Antibody variants against a bacterial zinc-finger protein

The surface covered by the antibody consisted mostly of loops, with short helical stretches and a single strand residue, and it was rich in acidic and aromatic side chains. It belonged to a bacterial transcription factor zinc-finger domain-containing protein. All structures and binding outcomes described here were computed predictions, not measurements.

Target sequence: MNKRMKMCPACQQGYLYHSKPKYLHDEIILCDECDAVWLKGMNIFYGEYEKDFYSYVPFMESQGITSECIWEGDLFDHPYYEDENSNDMD

Starting antibody Fv: VH: EVQLVQSGAEVKKPGASVKVSCKASGYTFTSSWMHWVRQAPGQGLEWIGGIYPRSGSAIYRRKFQGRVTMTADTSTSTVYMELSSLRSEDTAVYYCARRQNRQLDYWGQGTLVTVSS VL: DVQVTQSPSSLSASVGDRVTITCRSSQSLLNENGIIRLSWYLHKPGKAPQLLIYEASNRASGVPDRFSGSGSGTDFTLTISSLQPEDFATYYCMQSVRTPPTFGQGTKVEIK

Folding the sequences together gives this model.
């Protein structure tokens, strides 16, 4: 079975990646086309801005990261696949 | 139809700043990145950075970090690029371009910025 | 940064000639979904750049059939099957698999 990358539900143009920004402790889920962000454990859908998803720069600023280094790190470290939140591990 | 209309040519002295505008029409302004690309005389194309208008999120090429600021005004569907501490090597034609699916499908007409002492 | 290098840097050809321009990247331009993030642009003096080819092989809207793109992985080709006088321009490839997007150095096509 071929795994499908999750298309970004916010812009419907990009795909989602597990992201490791250099100065952020936790991984996030980031679109490679728009700036949409989901946190680990969030339901991945296009909902209300700043409730059901965030934008990268405002989110990083809320975490205390405000320098020109905000875009450093493995921002698109590895793909987020359609079935990553499935219960097939149970 | 998608159109990107840029502000007119500028002549600046070294050390000054320039702010170039790009007014978009014909698409949903807030749902696409706007990129900036320049071409110095006799040189190739050079990417400067981009902005996502919904959030104001911006990314800049490292060599421009600290000298460039991009902003968007969603009420007028206009992006701005400000480049400070101008040098003669910043003389170039500056283009805005819409990003769709990671390619630059529509471009503004270009803005000549001349930096001379 | 991903580097892309064009060859040749310039060429002269006659109307009707088949012209081939190559673009080589320092790493694969194929993303995880099988999409090739390589595009070709045409830049005429005094005009804005124009998208010609996207995803290595797809012609943008309004681009004549004489323009075609091919390639995969790291090696890409733009072909003009029968050169016309209006094809005098500089051609650029651009990779967009990784930020920052980067352009080749350009290939100037001169008509004899």
């Amino acid at each position: 079975m071929n795994k499908r990358m999750k298309m970004c539900p916010a812009c419907q143009q990009g795909y989602l990646y597990h992201s490791k920004p250099k100065y952020l402790h936790d991984e996030i889920i980031l679109c490679d086309e728009c700036d949409a962000v989901w946190l680990k454990g969030m339901n991945i859908f296009y909902g209300e801005y700043e409730k059901d998803f965030y934008s990268y720069v405002p989110f990083m600023e809320s975490q205390g990261i405000t320098s020109e280094c905000i875009w450093e790190g493995d921002l698109f470290d590895h793909p987020y696949y359609e079935d990553e939140n499935s219960n097939d591990m149970d | 139809e998608v159109q990107l209309v840029q502000s007119g040519a500028e002549v600046k002295k070294p050390g000054a700043s320039v702010k170039v505008s790009c007014k978009a029409s014909g698409y949903t302004f807030t749902s696409s990145w706007m990129h900036w690309v320049r071409q110095a005389p006799g040189q190739g194309l050079e990417w400067i950075g981009g902005i996502y208008p919904r959030s104001g999120s911006a990314i800049y090429r490292r060599k421009f970090q600290g000298r460039v600021t991009m902003t968007a005004d969603t009420s007028t569907s206009t992006v701005y690029m400000e480049l400070s501490s101008l040098r003669s090597e910043d003389t170039a034609v500056y283009y805005c371009a819409r990003r769709q699916n990671r390619q630059l499908d529509y471009w503004g007409q270009g803005t000549l910025v001349t930096v001379s002492s | 940064d991903v580097q892309v290098t064009q060859s040749p840097s310039s060429l002269s050809a006659s109307v009707g000639d088949r012209v081939t321009i190559t673009c080589r990247s320092s790493q694969s331009l194929l993303n995880e979904n099988g999409i090739i993030r390589l595009s070709w642009y045409l830049h005429k003096p005094g005009k804005a750049p124009q998208l010609l080819i996207y995803e290595a092989s797809n012609r943008a809207s309004g681009v004549p059939d004489r323009f075609s793109g091919s390639g995969s992985g790291t090696d890409f080709t733009l072909t003009i099957s029968s050169l016309q006088p209006e094809d005098f321009a500089t051609y650029y490839c651009m990779q967009s698999v990784r930020t920052p997007p980067t352009f080749g150095q350009g290939t100037k096509v001169e008509i004899k």

Residues were numbered sequentially along each chain, without an antibody numbering scheme. Each variant was built on and compared with the template, meaning the best design up to that point.

The first swap, heavy-chain R102F, replaced a positively charged CDR-H3 side chain with an aromatic ring. The starting design had no reliable placement on the target, so the arginine's partners were unknown. The variant was expected to be a weaker binder. It also lacked a dependable pose, leaving no contacts to explain the difference.

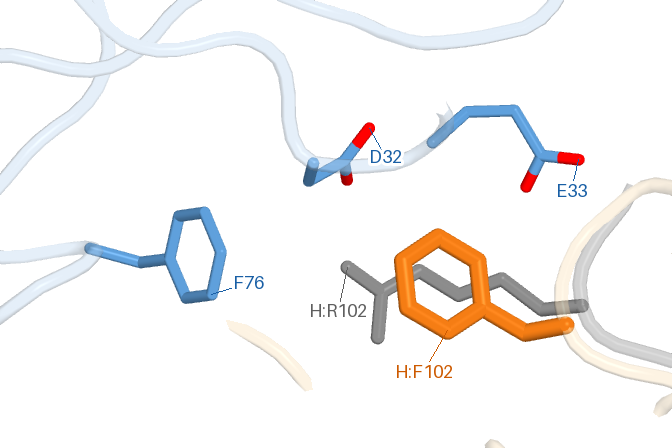
Heavy-chain R102F is shown with the old side chain in gray, the new one in orange, and target Asp32, Glu33 and Phe76 in blue. Only one of the repeated predictions is pictured each time, with dashes for its possible hydrogen bonds; the discussion ignores those that don't recur across predictions.

Heavy-chain S32Y in CDR-H1 was paired with light-chain E32I in CDR-L1, at positions whose original contacts were likewise unknown. Together they gave a weaker predicted binder. The complex remained uncertain, and the effect of the added ring could not be separated from that of the removed charge.

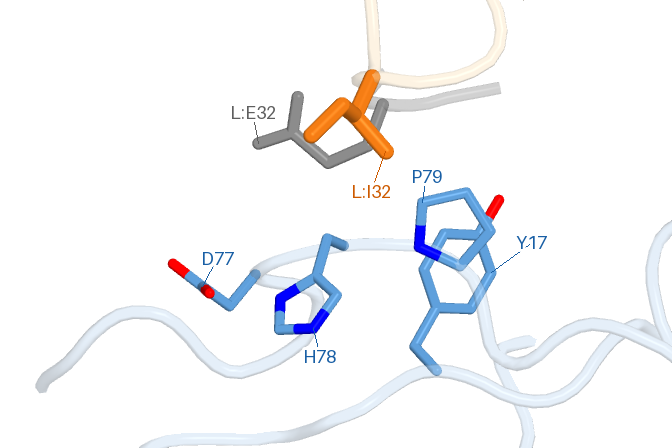
Light-chain E32I is shown with target Tyr17, Asp77, His78 and Pro79, with the old binder overlaid on the new pose.

The next variant combined heavy-chain S57G in CDR-H2 with heavy-chain N101D in CDR-H3, where neither old residue had assignable partners. A weaker binder was expected, again without a settled position on the target. Extra loop flexibility or a negative charge near an acidic surface might have contributed, but no contacts supported either idea.

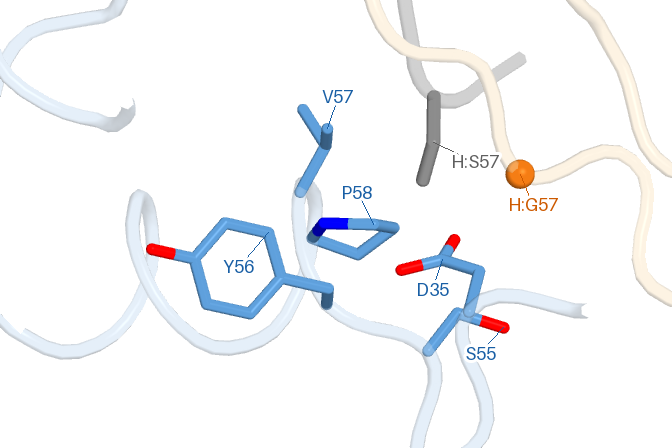
Heavy-chain S57G is shown with target Asp35, Tyr56, Val57 and Pro58.

Heavy-chain S57W replaced the same small serine with a bulky indole ring. This too was predicted to be a weaker binder, so the starting design remained the template. Its placement was too uncertain to reveal a cause.

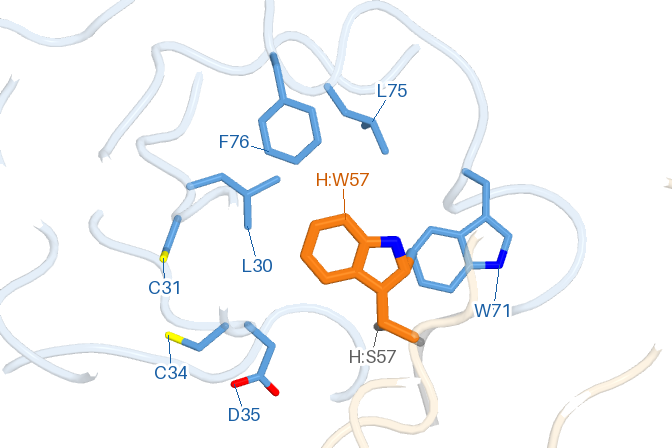
Heavy-chain S57W is shown with target Cys34, Asp35, Trp71 and Phe76, with the old binder overlaid on the new pose.

One position along CDR-H2, heavy-chain A58D put a carboxylate in place of an alanine with no known contacts. The variant was expected to be a far stronger binder and became the template. The antibody now had a well-defined pose, with a backbone hydrogen bond between heavy-chain Asp58 and target Trp71. Such a bond does not require a carboxylate, so the aspartate may have acted indirectly, perhaps by favoring a suitable loop shape.

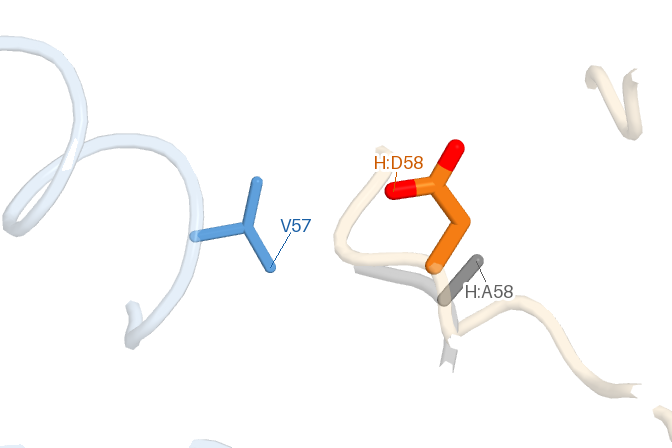
Heavy-chain A58D is shown with target Val57.

Heavy-chain R54S shortened a CDR-H2 arginine that formed a salt bridge with target Asp35 and lay against target Phe53. The prediction was for a much weaker binder, which could no longer be placed reliably. Serine has neither the charge nor the reach of arginine, and this template probably depended on one or both.

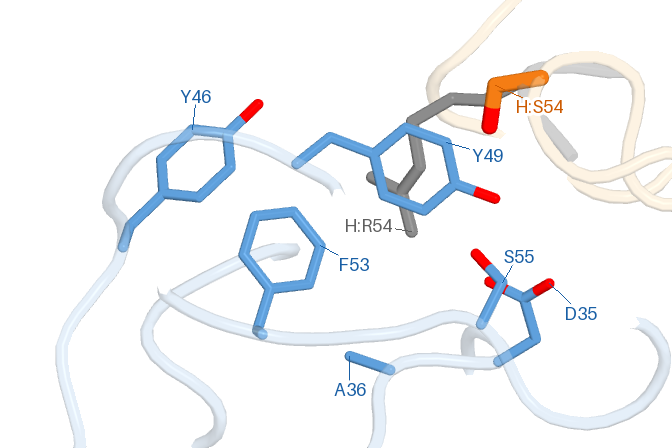
Heavy-chain R54S is overlaid on the template's pose, with target Asp35, Tyr49 and Phe53.

Heavy-chain R54G was then combined with light-chain N33D in CDR-L1. The arginine had engaged target Asp35 and Phe53, while the asparagine had rested against target Met5 and Tyr15. The pair was expected to make a weaker binder.

The glycine had no consistent partner, and heavy-chain Asn101 lost its backbone hydrogen bond to target Gln13. Light-chain Asp33 touched target Met5 and Tyr17 and hydrogen-bonded to the latter. Light-chain Glu32 also reached target Pro79, and light-chain Arg37 bonded to target Tyr17 and Asp32. The heavy-chain losses plausibly outweighed these gains, although neither swap was tested alone.

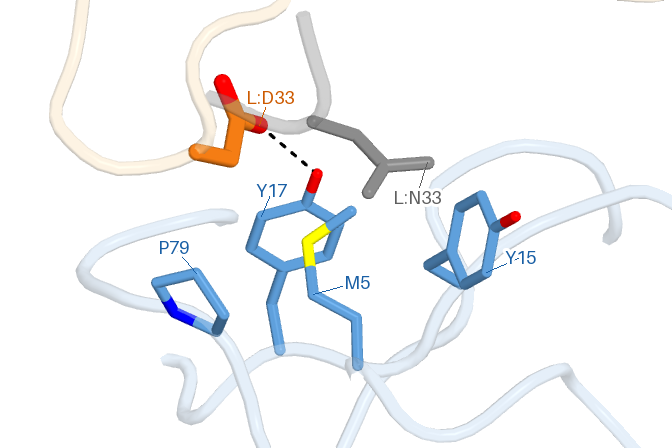
Light-chain N33D is shown with target Met5, Tyr15, Tyr17 and Pro79.

Heavy-chain N101F replaced a CDR-H3 asparagine that packed against target Gln13 and made backbone hydrogen bonds to target Gln13 and Glu33. Expected to be a stronger binder, this variant became the template. The phenylalanine kept the same contacts, and heavy-chain Arg54 additionally settled against target Tyr49. A flat ring may have covered the glutamine better, though the unchanged partners left that explanation tentative.

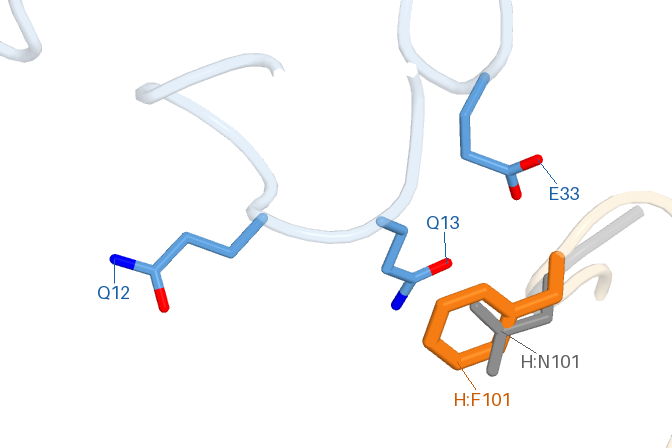
Heavy-chain N101F is shown with target Gln12, Gln13 and Glu33.

Heavy-chain R99H in CDR-H3 was tested together with light-chain N33D. The arginine had held target Glu33 through a salt bridge and a hydrogen bond to its backbone, and the asparagine had touched target Met5 and Tyr15. The result was a weaker predicted binder.

Histidine made only a hydrogen bond to target Glu33, and heavy-chain Arg54 lost its contacts with target Asp35, Tyr49 and Phe53. Light-chain Asp33 again engaged target Met5 and Tyr17, while heavy-chain Arg102 gained a salt bridge to target Asp32. A shorter, mostly neutral histidine was probably a poorer partner for glutamate, but its effect was not isolated.

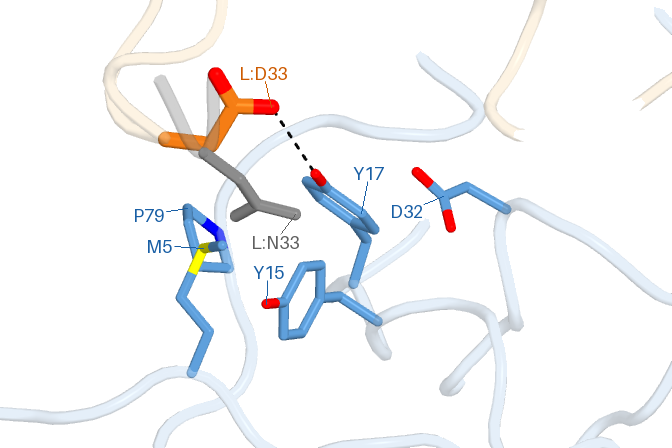
Light-chain N33D is shown with target Met5, Tyr15, Tyr17 and Asp32.

Two heavy-chain swaps, R54K and F101I, came next. The arginine had contacted target Asp35, Tyr49 and Phe53, and the phenylalanine had contacted target Gln13 and Glu33. This variant was expected to be a far weaker binder, and no trustworthy pose emerged. Since the swaps preserved positive charge and hydrophobicity, respectively, side-chain shape probably mattered at one or both positions.

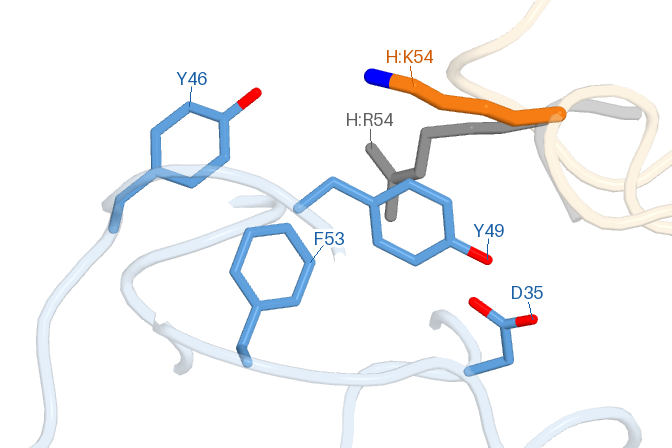
Heavy-chain R54K is overlaid on the template's pose, with target Asp35, Tyr46, Tyr49 and Phe53.

Heavy-chain F101S exchanged the aromatic residue lying against target Gln13 for a small polar one. A weaker binder was predicted. Serine retained the backbone hydrogen bond to target Glu33 but lost both packing and bonding with Gln13, and heavy-chain Arg54 no longer touched target Tyr49. The serine was probably too small to maintain the local fit.

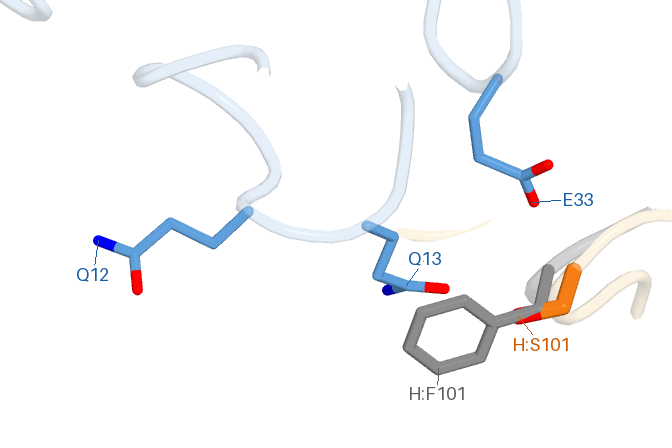
Heavy-chain F101S is shown with target Gln12, Gln13 and Glu33.

Heavy-chain F101L placed a branched aliphatic side chain at the same site beside target Gln13 and Glu33. The variant was expected to be a much weaker binder. Leucine nevertheless kept the packing and both backbone hydrogen bonds, so the contacts did not explain the drop. Because it fared worse than serine, hydrophobicity alone was unlikely to account for the preference for phenylalanine.

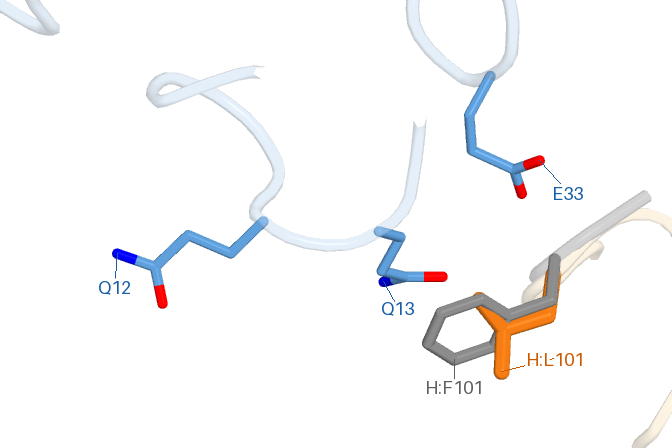
Heavy-chain F101L is shown with target Gln12, Gln13 and Glu33.

In CDR-H2, heavy-chain S55D altered a serine that hydrogen-bonded to target Asp35 and sat against target Pro58. The swap produced a far weaker predicted binder with no dependable placement. It replaced a hydrogen-bond donor with a negative charge next to the target's carboxylate, making repulsion a likely cause.

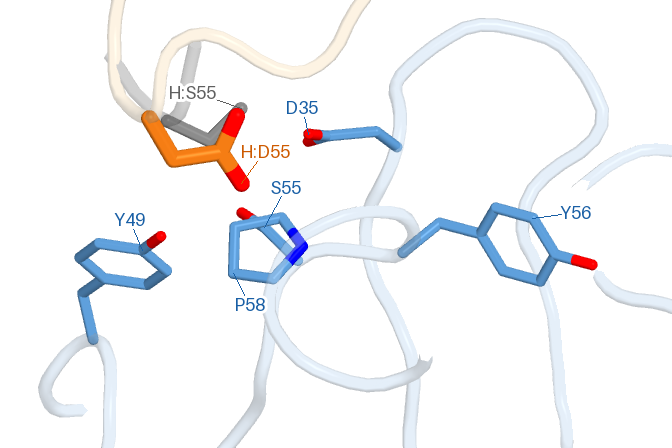
Heavy-chain S55D is overlaid on the template's pose, with target Asp35, Tyr49 and Pro58.

Heavy-chain R102Y changed a CDR-H3 arginine that hydrogen-bonded to the backbone of target Asp32 and, through its own backbone, to target Glu33. A much weaker binder was expected, and the pose became uncertain. Tyrosine probably could not replace a flexible, positive hydrogen-bond donor beside these acidic residues, a reading consistent with the earlier phenylalanine swap at this position.

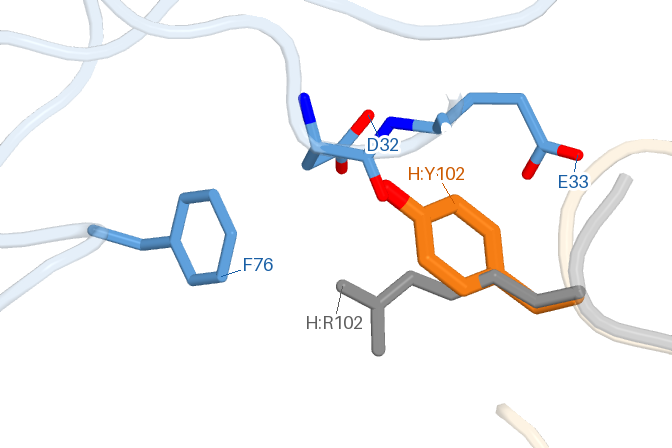
Heavy-chain R102Y is overlaid on the template's pose, with target Asp32, Glu33 and Phe76.

Heavy-chain I59Y in CDR-H2 was combined with light-chain N33D. The isoleucine had leaned on target Trp71, and the asparagine on target Met5 and Tyr15. This variant was expected to be a stronger binder, and both swaps entered the template.

The tyrosine stayed against target Trp71, while the aspartate packed with target Met5 and Tyr17 and hydrogen-bonded to Tyr17. Heavy-chain Arg99 gained a hydrogen bond to the backbone of target Asp32, and heavy-chain Arg102 gained a salt bridge to that residue and a hydrogen bond to target Tyr17. Heavy-chain Arg54, however, lost its contacts with target Asp35, Tyr49 and Phe53. Ring-to-ring packing and the added polar bonds may have more than compensated, but neither swap could be credited alone.

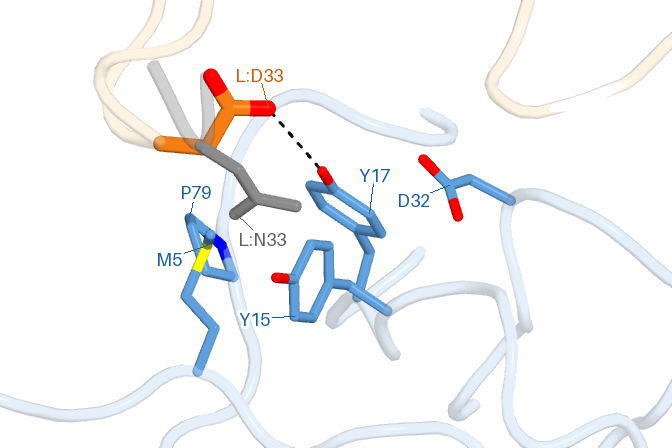
Light-chain N33D is shown with target Met5, Tyr15, Tyr17, Asp32 and Pro79.

Light-chain R98Q neutralized a CDR-L3 arginine that formed a salt bridge with target Asp77. The prediction was for a weaker binder, and the template was retained. Glutamine found no stable partner, and light-chain Asn31 and Thr99 both lost contact with target Phe76. The salt bridge may therefore have helped hold the neighboring light-chain residues against this target loop.

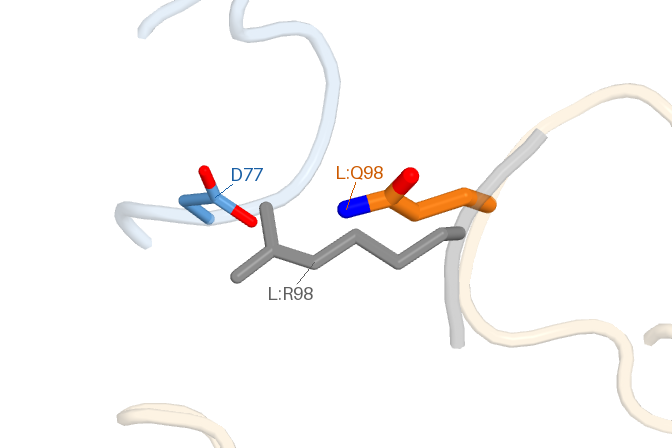
Light-chain R98Q is shown with target Asp77.

The best design overall carried heavy-chain A58D, I59Y and N101F together with light-chain N33D. It had a confidently modelled interface and was expected to be a far stronger binder than the starting antibody.

Final antibody Fv: VH: EVQLVQSGAEVKKPGASVKVSCKASGYTFTSSWMHWVRQAPGQGLEWIGGIYPRSGSDYYRRKFQGRVTMTADTSTSTVYMELSSLRSEDTAVYYCARRQFRQLDYWGQGTLVTVSS VL: DVQVTQSPSSLSASVGDRVTITCRSSQSLLNEDGIIRLSWYLHKPGKAPQLLIYEASNRASGVPDRFSGSGSGTDFTLTISSLQPEDFATYYCMQSVRTPPTFGQGTKVEIK

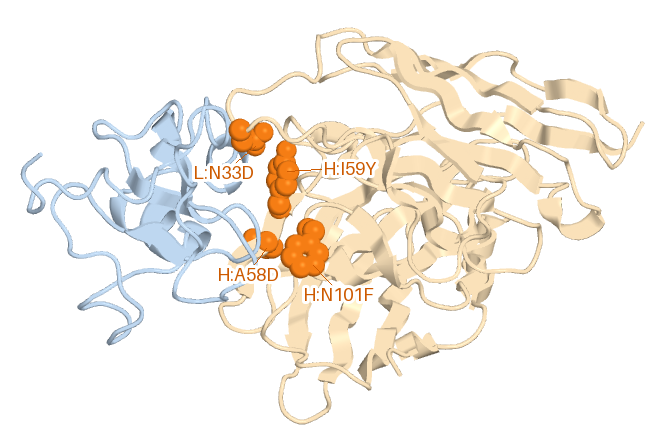
The whole final complex is shown with the target in pale blue, the binder in pale orange, and side chains that differ from the start as orange spheres.

Taken together, the predictions favored positive charges and hydrogen-bond donors facing the target's acidic loops. Heavy-chain Arg99 and Arg102 engaged target Asp32 and Glu33, supported by light-chain Arg37 and heavy-chain Trp33. Light-chain Arg98 paired with target Asp77, and heavy-chain framework Arg62 with target Glu72. Small hydroxyl side chains at heavy-chain positions 55 and 57 suited target Asp35. Arginine was also preferred at heavy-chain position 54 in the templates where it was varied, although its contacts did not persist in the final complex.

Around this polar network, the predictions favored phenylalanine at heavy-chain position 101 against target Gln13, and aspartate at heavy-chain position 58, whose backbone met target Trp71. Heavy-chain Tyr59 on target Trp71 and light-chain Asp33 beside target Tyr17 were supported only as a pair. The predictions disfavored replacing the tested interface arginines, placing a carboxylate at heavy-chain position 55, putting tryptophan at heavy-chain position 57, and exchanging the ring at heavy-chain position 101 for a small or aliphatic side chain.